Side-chain swaps in a minibinder against L-ectoine synthase

The target was L-ectoine synthase from Gammaproteobacteria: MTLLLLSAAISAAPINLEQMVAPSDLDNIKVVPLTSNQDASQFLIYVKKSVPLHIHKEHSEMVYIVDGEGQMQLGDKTFTIKKGDFVKIDENTPHGVKVTSSQPLKVLSTQTPEYFGKDKHRVDNHE

The starting minibinder was: DPFEYIDDYLDRLADFEELGEQAKQAKKLLKEIAKENNMDLRPKGYKLPQDGTLIISLKDAKSGNKYVFTISADAKKAAFEKV

Here is the predicted structure of the unmutated complex.
């Protein structure tokens, strides 16, 4: 392990989400952390098959569909999501996704406040 | 725990599979830095650029100074810099 004490500027280079590639061994869900602070966390999420119905009790979520297509349940509504779509998911709102595209769904997810993966609560499927 | 803020933040980061080794090494090194420099380092956020470098923003509660800690994806190179 090498530790260097240097005065250097931190890179502000953009992250190109379209150029990021899912793992070749993706089974279903892969969560890639991007940035975080006390106000919000951002993740790039790949989904190959589905995201089970769940809620966040202490976080709201905003998602932007970078690639792929699926059927989303949000509360009592179901609709198609596709590239370019933006969805706000309020606290305590049941949501889930079934992927319908051949490529994985690729989603930019913002959680507010800061999220460490511990506020995902599965909901029974009444179907 | 004299490193409560470092422990709490970095232990939570280590729960992400992608960051486990980097977060564990970051925790170790940040405690050493805080001890050697008599700092009260409090993590404020992180960034993960495409090259996999983990970048952690920190504030020293004693001085009010802001710092950035970086650690490479393989956890073999790190830096600690005042902002």
């Amino acid at each position: 392990m090498t530790l260097l004490l240097l005065s250097a500027a931190i890179s502000a280079a953009p992250i190109n989400l379209e150029q990021m590639v899912a793992p070749s061994d993706l089974d279903n869900i892969k969560v890639v952390p991007l940035t975080s602070n006390q106000d919000a966390s951002q993740f790039l999420i790949y989904v190959k098959k589905s995201v089970p119905l769940h809620i966040h009790k202490e976080h709201s979520e905003m998602v932007y569909i970078v690639d792929g297509e699926g059927q989303m349940q949000l509360g009592d509504k179901t609709f198609t999501i596709k590239k370019g779509d933006f969805v706000k998911i309020d606290e305590n709102t049941p949501h889930g996704v079934k992927v319908t595209s051949s490529q994985p769904l690729k989603v930019l997810s913002t959680q507010t406040p800061e999220y460490f993966g511990k506020d995902k609560h599965r909901v029974d499927n009444h179907e | 725990d004299p490193f409560e803020y470092i422990d709490d933040y970095l232990d939570r980061l280590a729960d992400f599979e992608e960051l486990g080794e980097q977060a564990k090494q970051a925790k170790k090194l940040l405690k050493e830095i805080a001890k050697e420099n008599n700092m009260d380092l409090r993590p404020k956020g992180y960034k993960l650029p495409q090259d996999g470098t983990l970048i952690i923003s920190l504030k020293d509660a004693k001085s009010g100074n802001k710092y950035v800690f970086t650690i490479s994806a393989d956890a073999k190179k790190a830096a600690f810099e005042k902002v």

All structures and binding changes came from a computational model assessing predicted interfaces, not from measurements.

The first step combined the binder swaps Y46M and A78G, and predicted affinity sank below that of the parent sequence, the best design so far. In strand 1, Y46 had rested against target P33, T35 and S36. Methionine kept the backbone hydrogen bond to S36 but lost P33. In strand 4, the backbone pairing of position 78 shifted from target T2 and L4 to L6, and elsewhere binder Q50 lost target I15. Either swap could have been responsible.

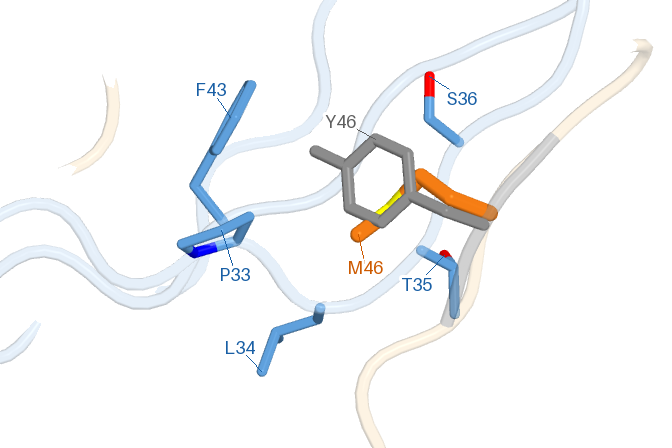
Y46M is shown near target P33, T35 and S36, with the old side chain gray, the new one orange and target residues blue. Throughout, dashed lines are the polar contacts of just the one model drawn; the description keeps to bonds found in a majority of the models.

With A78V and E81D in strand 4, the binder was predicted to roughly match the parent sequence, which was retained. Position 78 gave up its backbone bonds to target T2 and L4, while position 81 lost its packing against target L6 and its hydrogen bond to the A8 backbone. These contacts apparently contributed little overall.

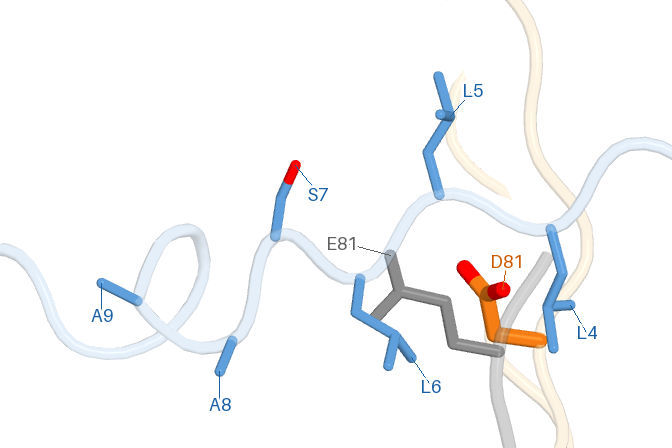
E81D is shown beside target L4 through A9.

Next came a binder carrying F16D, which underperformed the parent sequence in modelled binding. The phenylalanine, in a loop, had nestled against target P33, F43 and F116, whereas aspartate only grazed P33. A short, charged side chain probably suited this nonpolar patch poorly. Farther away, binder I55 lost target I10, and binder E81 gained a bond to the target L6 backbone.

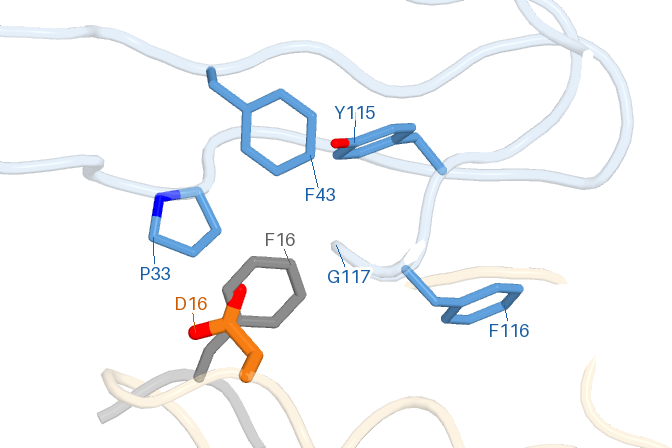
F16D is shown with target P33, F43 and F116.

The predicted affinity of the L13Y and F16I variant fell far below that of the parent sequence. Binder L13, in helix 1, and F16 had both leaned on target F116. The variant could not be placed reliably on the target, so its contacts offered no explanation.

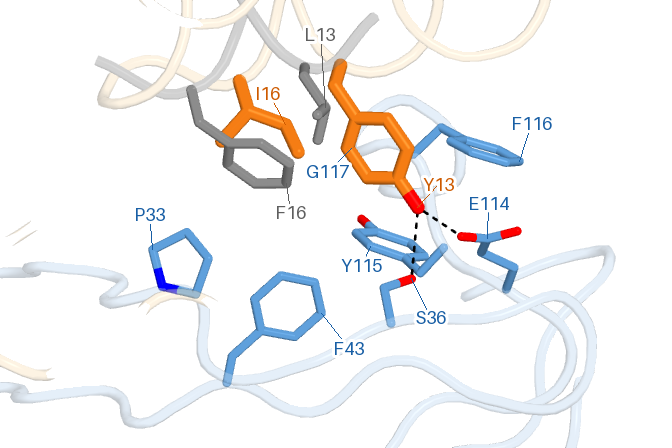
L13Y and F16I are shown near target P33, F43 and F116.

When L13R and K47R were tried, the parent sequence remained the better predicted binder. R13 kept target F116 while adding a hydrogen bond to target S36 and a salt bridge to E114. R47, in strand 1, kept target T35 and bonded to the S11 backbone. However, binder Y9 stopped packing against target E114, and binder D15 lost its salt bridge to target K118. The new polar contacts may not have repaid those losses.

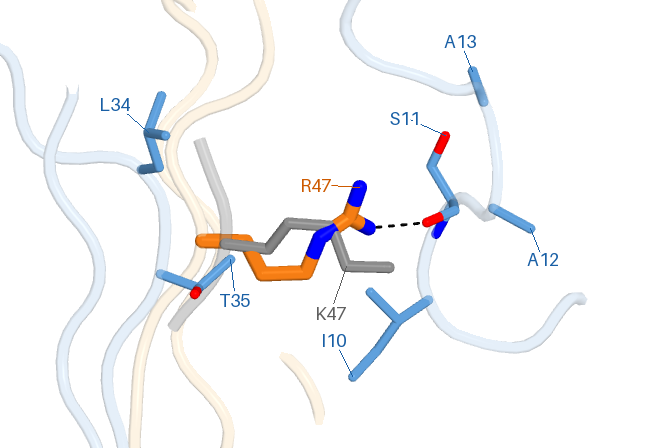
K47R is shown with target S11 and T35.

A binder carrying Y46F and E81Q fell short of the parent sequence in computed binding. F46 preserved the tyrosine's contacts and also reached target F116. Q81 only brushed target L6, A8 and I10, giving up the glutamate's packing and hydrogen bond, and binder I55 lost target I10. The cost may have arisen there, although E81D had shed similar contacts without a clear penalty.

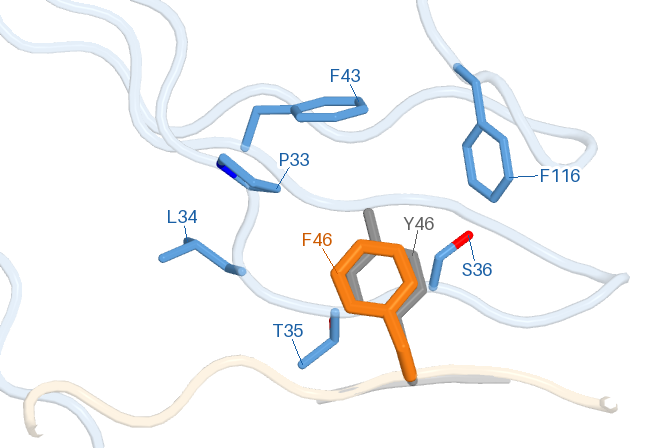
Y46F is shown with target P33, T35, S36 and F116.

For Y9F with K77E, predicted affinity dropped far below that of the parent sequence. In helix 1, Y9 had hydrogen-bonded to target E114 and lain against E114 and F116, while the binder's loop residue K77 had only skimmed target M1 and T2. No dependable binding arrangement emerged. The missing tyrosine hydroxyl was a plausible cause, but the charge reversal could not be excluded.

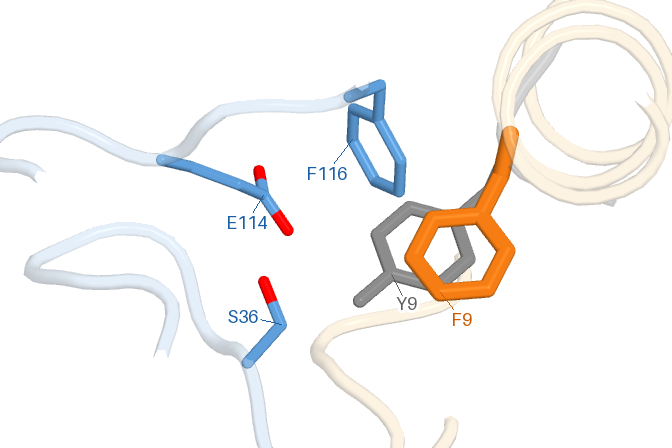
Y9F is shown near target S36, E114 and F116.

Pairing Y9F with Q25K left the parent sequence as much the better predicted binder. Q25, in helix 2, had touched target M1, and the new complex was again too uncertain to interpret. The shared swap cast suspicion on Y9F without isolating it.

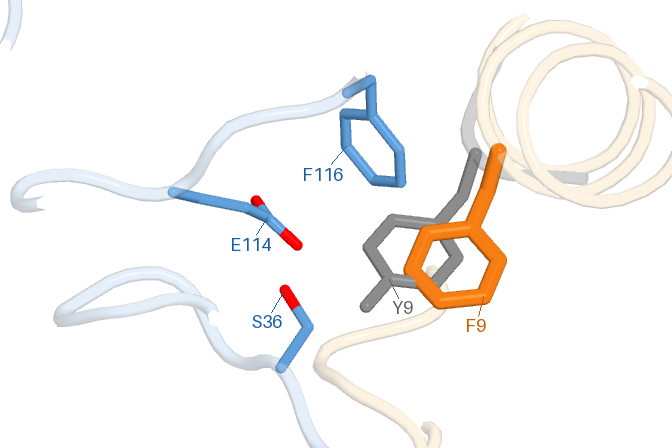
Y9F, here paired with Q25K, is shown with target S36, E114 and F116.

The next binder carried E18Q and outperformed the parent sequence in predicted binding. In helix 2, E18 had packed against target K30 and formed a salt bridge with it. The neutral glutamine made only glancing contact with target K30 through P33. The contacts did not explain the gain, although exposed salt bridges often contribute little because water already stabilizes both charges. E18Q entered the parent sequence.

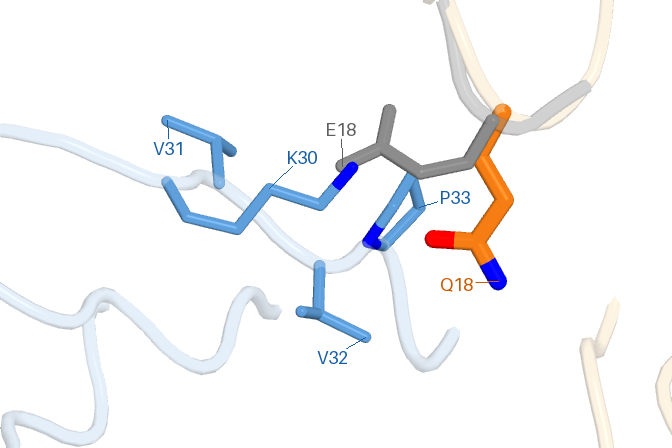
E18Q is shown beside target K30 through P33.

The L13F variant's predicted affinity sank far below that of this new parent sequence. Both leucine and phenylalanine lay against target F116, so no lost contact accounted for the drop. Perhaps the site suited leucine's size and shape better than a rigid ring, which would also fit the earlier variant containing L13Y.

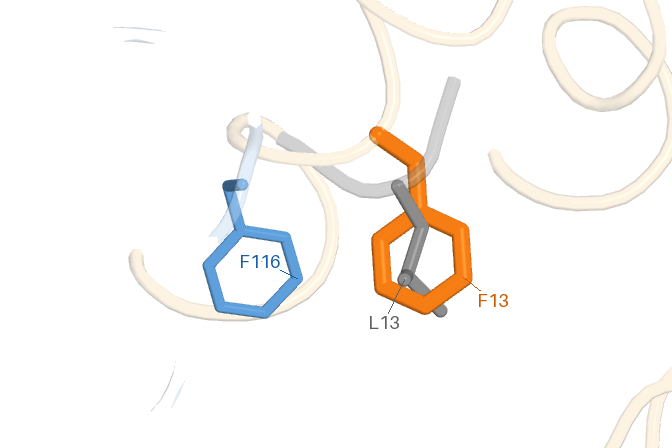
L13F is shown with target F116.

With Y9F and K44E in place, the binder was expected to be far weaker than the parent sequence. F9 still met target F116 but lost both the hydrogen bond and the packing with E114, and binder F16 slipped off target F116. Position 44, in strand 1, only brushed target S36 through Q38 before and after. This again pointed to the hydroxyl, a good hydrogen-bond donor for a carboxylate, although Y9F was not tested alone.

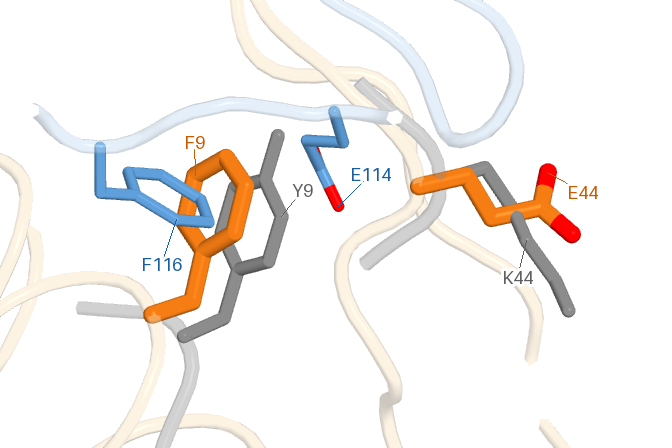
Y9F and K44E are shown with target E114 and F116.

A binder carrying only Y9K greatly underperformed the parent sequence in modelled binding and yielded no trustworthy complex. Lysine could in principle have paired with target E114, but a flexible, charged chain apparently could not replace a ring that both covered target F116 and held a donor in position.

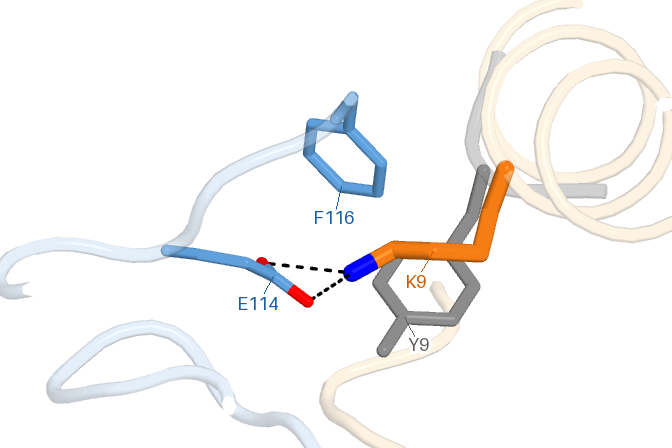
Y9K is shown with target E114 and F116.

The L13P variant's computed affinity lay far below that of the parent sequence. Position 13 lost target F116, and binder Y9 lost its hold on target E114 and F116, although binder R12 gained a salt bridge to E114. Proline lacks the backbone hydrogen needed for helical bonding and probably distorted helix 1.

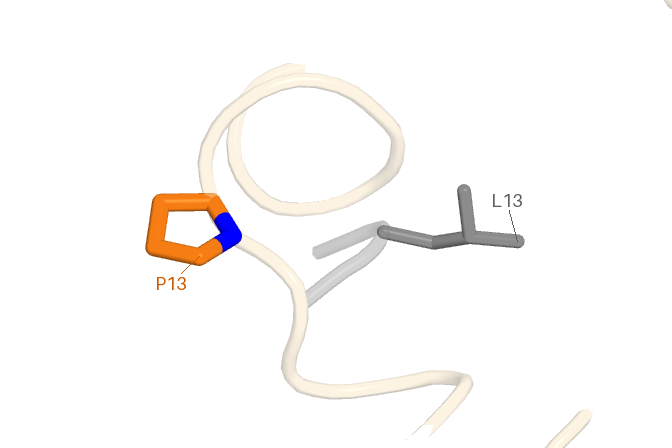
L13P is shown with the old binder laid onto the new pose.

After Y46Q and A79L were introduced, the parent sequence was still by far the better predicted binder. Y46 had covered target P33, T35 and S36, whereas A79, in strand 4, had scarcely reached target L3, L4 and L6. The variant had no reliable placement. Removing the ring may have hurt, as suspected with Y46M, but so might the added bulk at position 79.

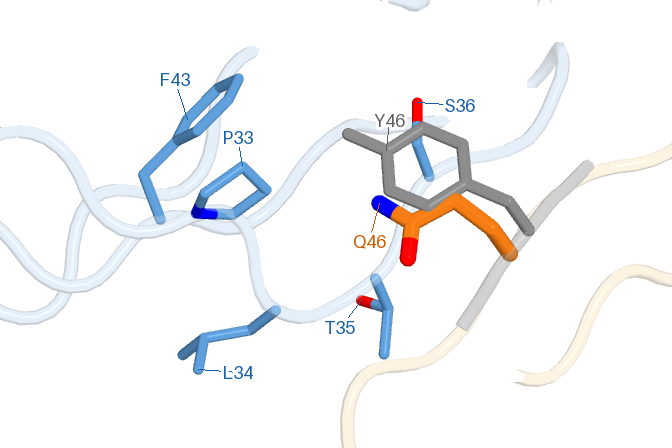
Y46Q is shown near target P33, T35 and S36.

A binder carrying K47F and A75G surpassed the parent sequence in predicted binding. In that parent, K47 had touched target T35 and hydrogen-bonded to the S11 backbone. Phenylalanine instead settled against target I15, a suitably nonpolar partner, and neighboring binder Y46 gained a backbone hydrogen bond to target T35. In a binder loop, A75G removed a faint contact with target M1. The new packing was a plausible source of the gain, though the swaps were not separated. Both were carried forward.

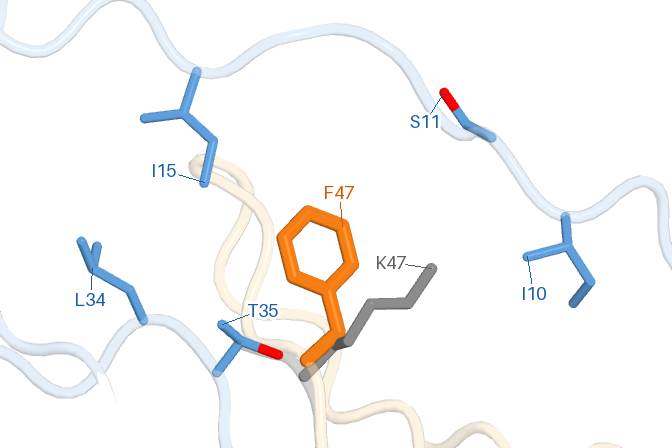
K47F is shown with target S11, I15 and T35.

With R12K and E81M, predicted affinity rose above that of the updated parent sequence. In helix 1, lysine lay against target F116 as arginine had. E81 had no lasting target contact in this parent, whereas methionine reached target L6 and I10, whose hydrocarbon side chains probably suited its flexible, nonpolar chain. Binder L29 also regained target M1, while binder Q18 lost packing against target P33. Both swaps were kept, and neither could be credited alone.

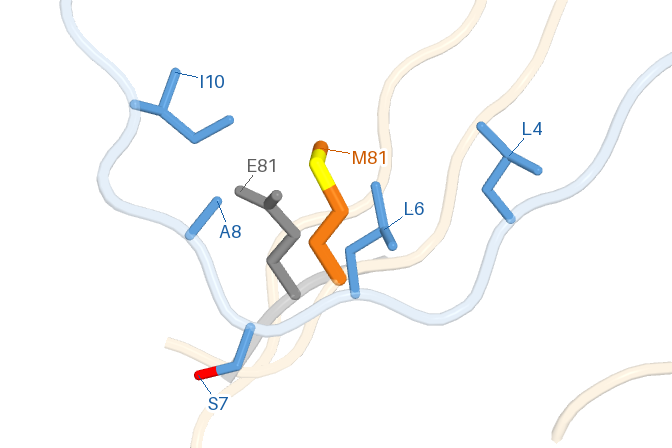
E81M is shown with target L6, A8 and I10.

The best design overall carried R12K, E18Q, K47F, A75G and E81M, and was predicted to bind far better than the start, with a confidently modelled interface: DPFEYIDDYLDKLADFEQLGEQAKQAKKLLKEIAKENNMDLRPKGYFLPQDGTLIISLKDAKSGNKYVFTISADGKKAAFMKV

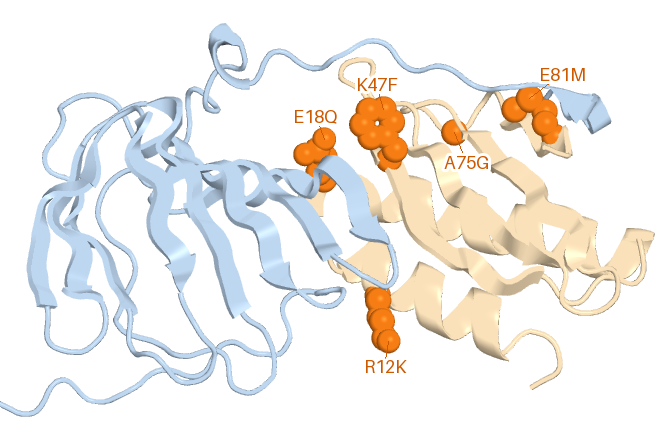
The final complex is shown with the target pale blue, the binder pale orange and the side chains that differ from the start as orange spheres.

The predictions favored a binder that surrounded target F116 with well-fitting side chains: tyrosine at position 9, with its hydroxyl available to target E114, leucine at 13, and phenylalanine at 16, which also reached target P33 and F43. Lysine or arginine at 12 lay alongside, and binder D15 paired with target K118. In strand 1, they favored tyrosine at 46, with the backbones of binder Y46 and L48 bonded to target S36 and L34. Nonpolar side chains at 47 and 81, facing target A12 and I15 and target L6 and I10 respectively, each belonged to a favorable pair of swaps, and neutral glutamine was preferred to glutamate at 18.

The predictions argued against replacing binder Y9 or Y46, putting a ring, arginine or proline at 13, or placing an acid at 16. Extra salt bridges did not reliably raise predicted affinity. The favored designs preserved the aromatic cluster and extended nonpolar contact along the target's N-terminal segment.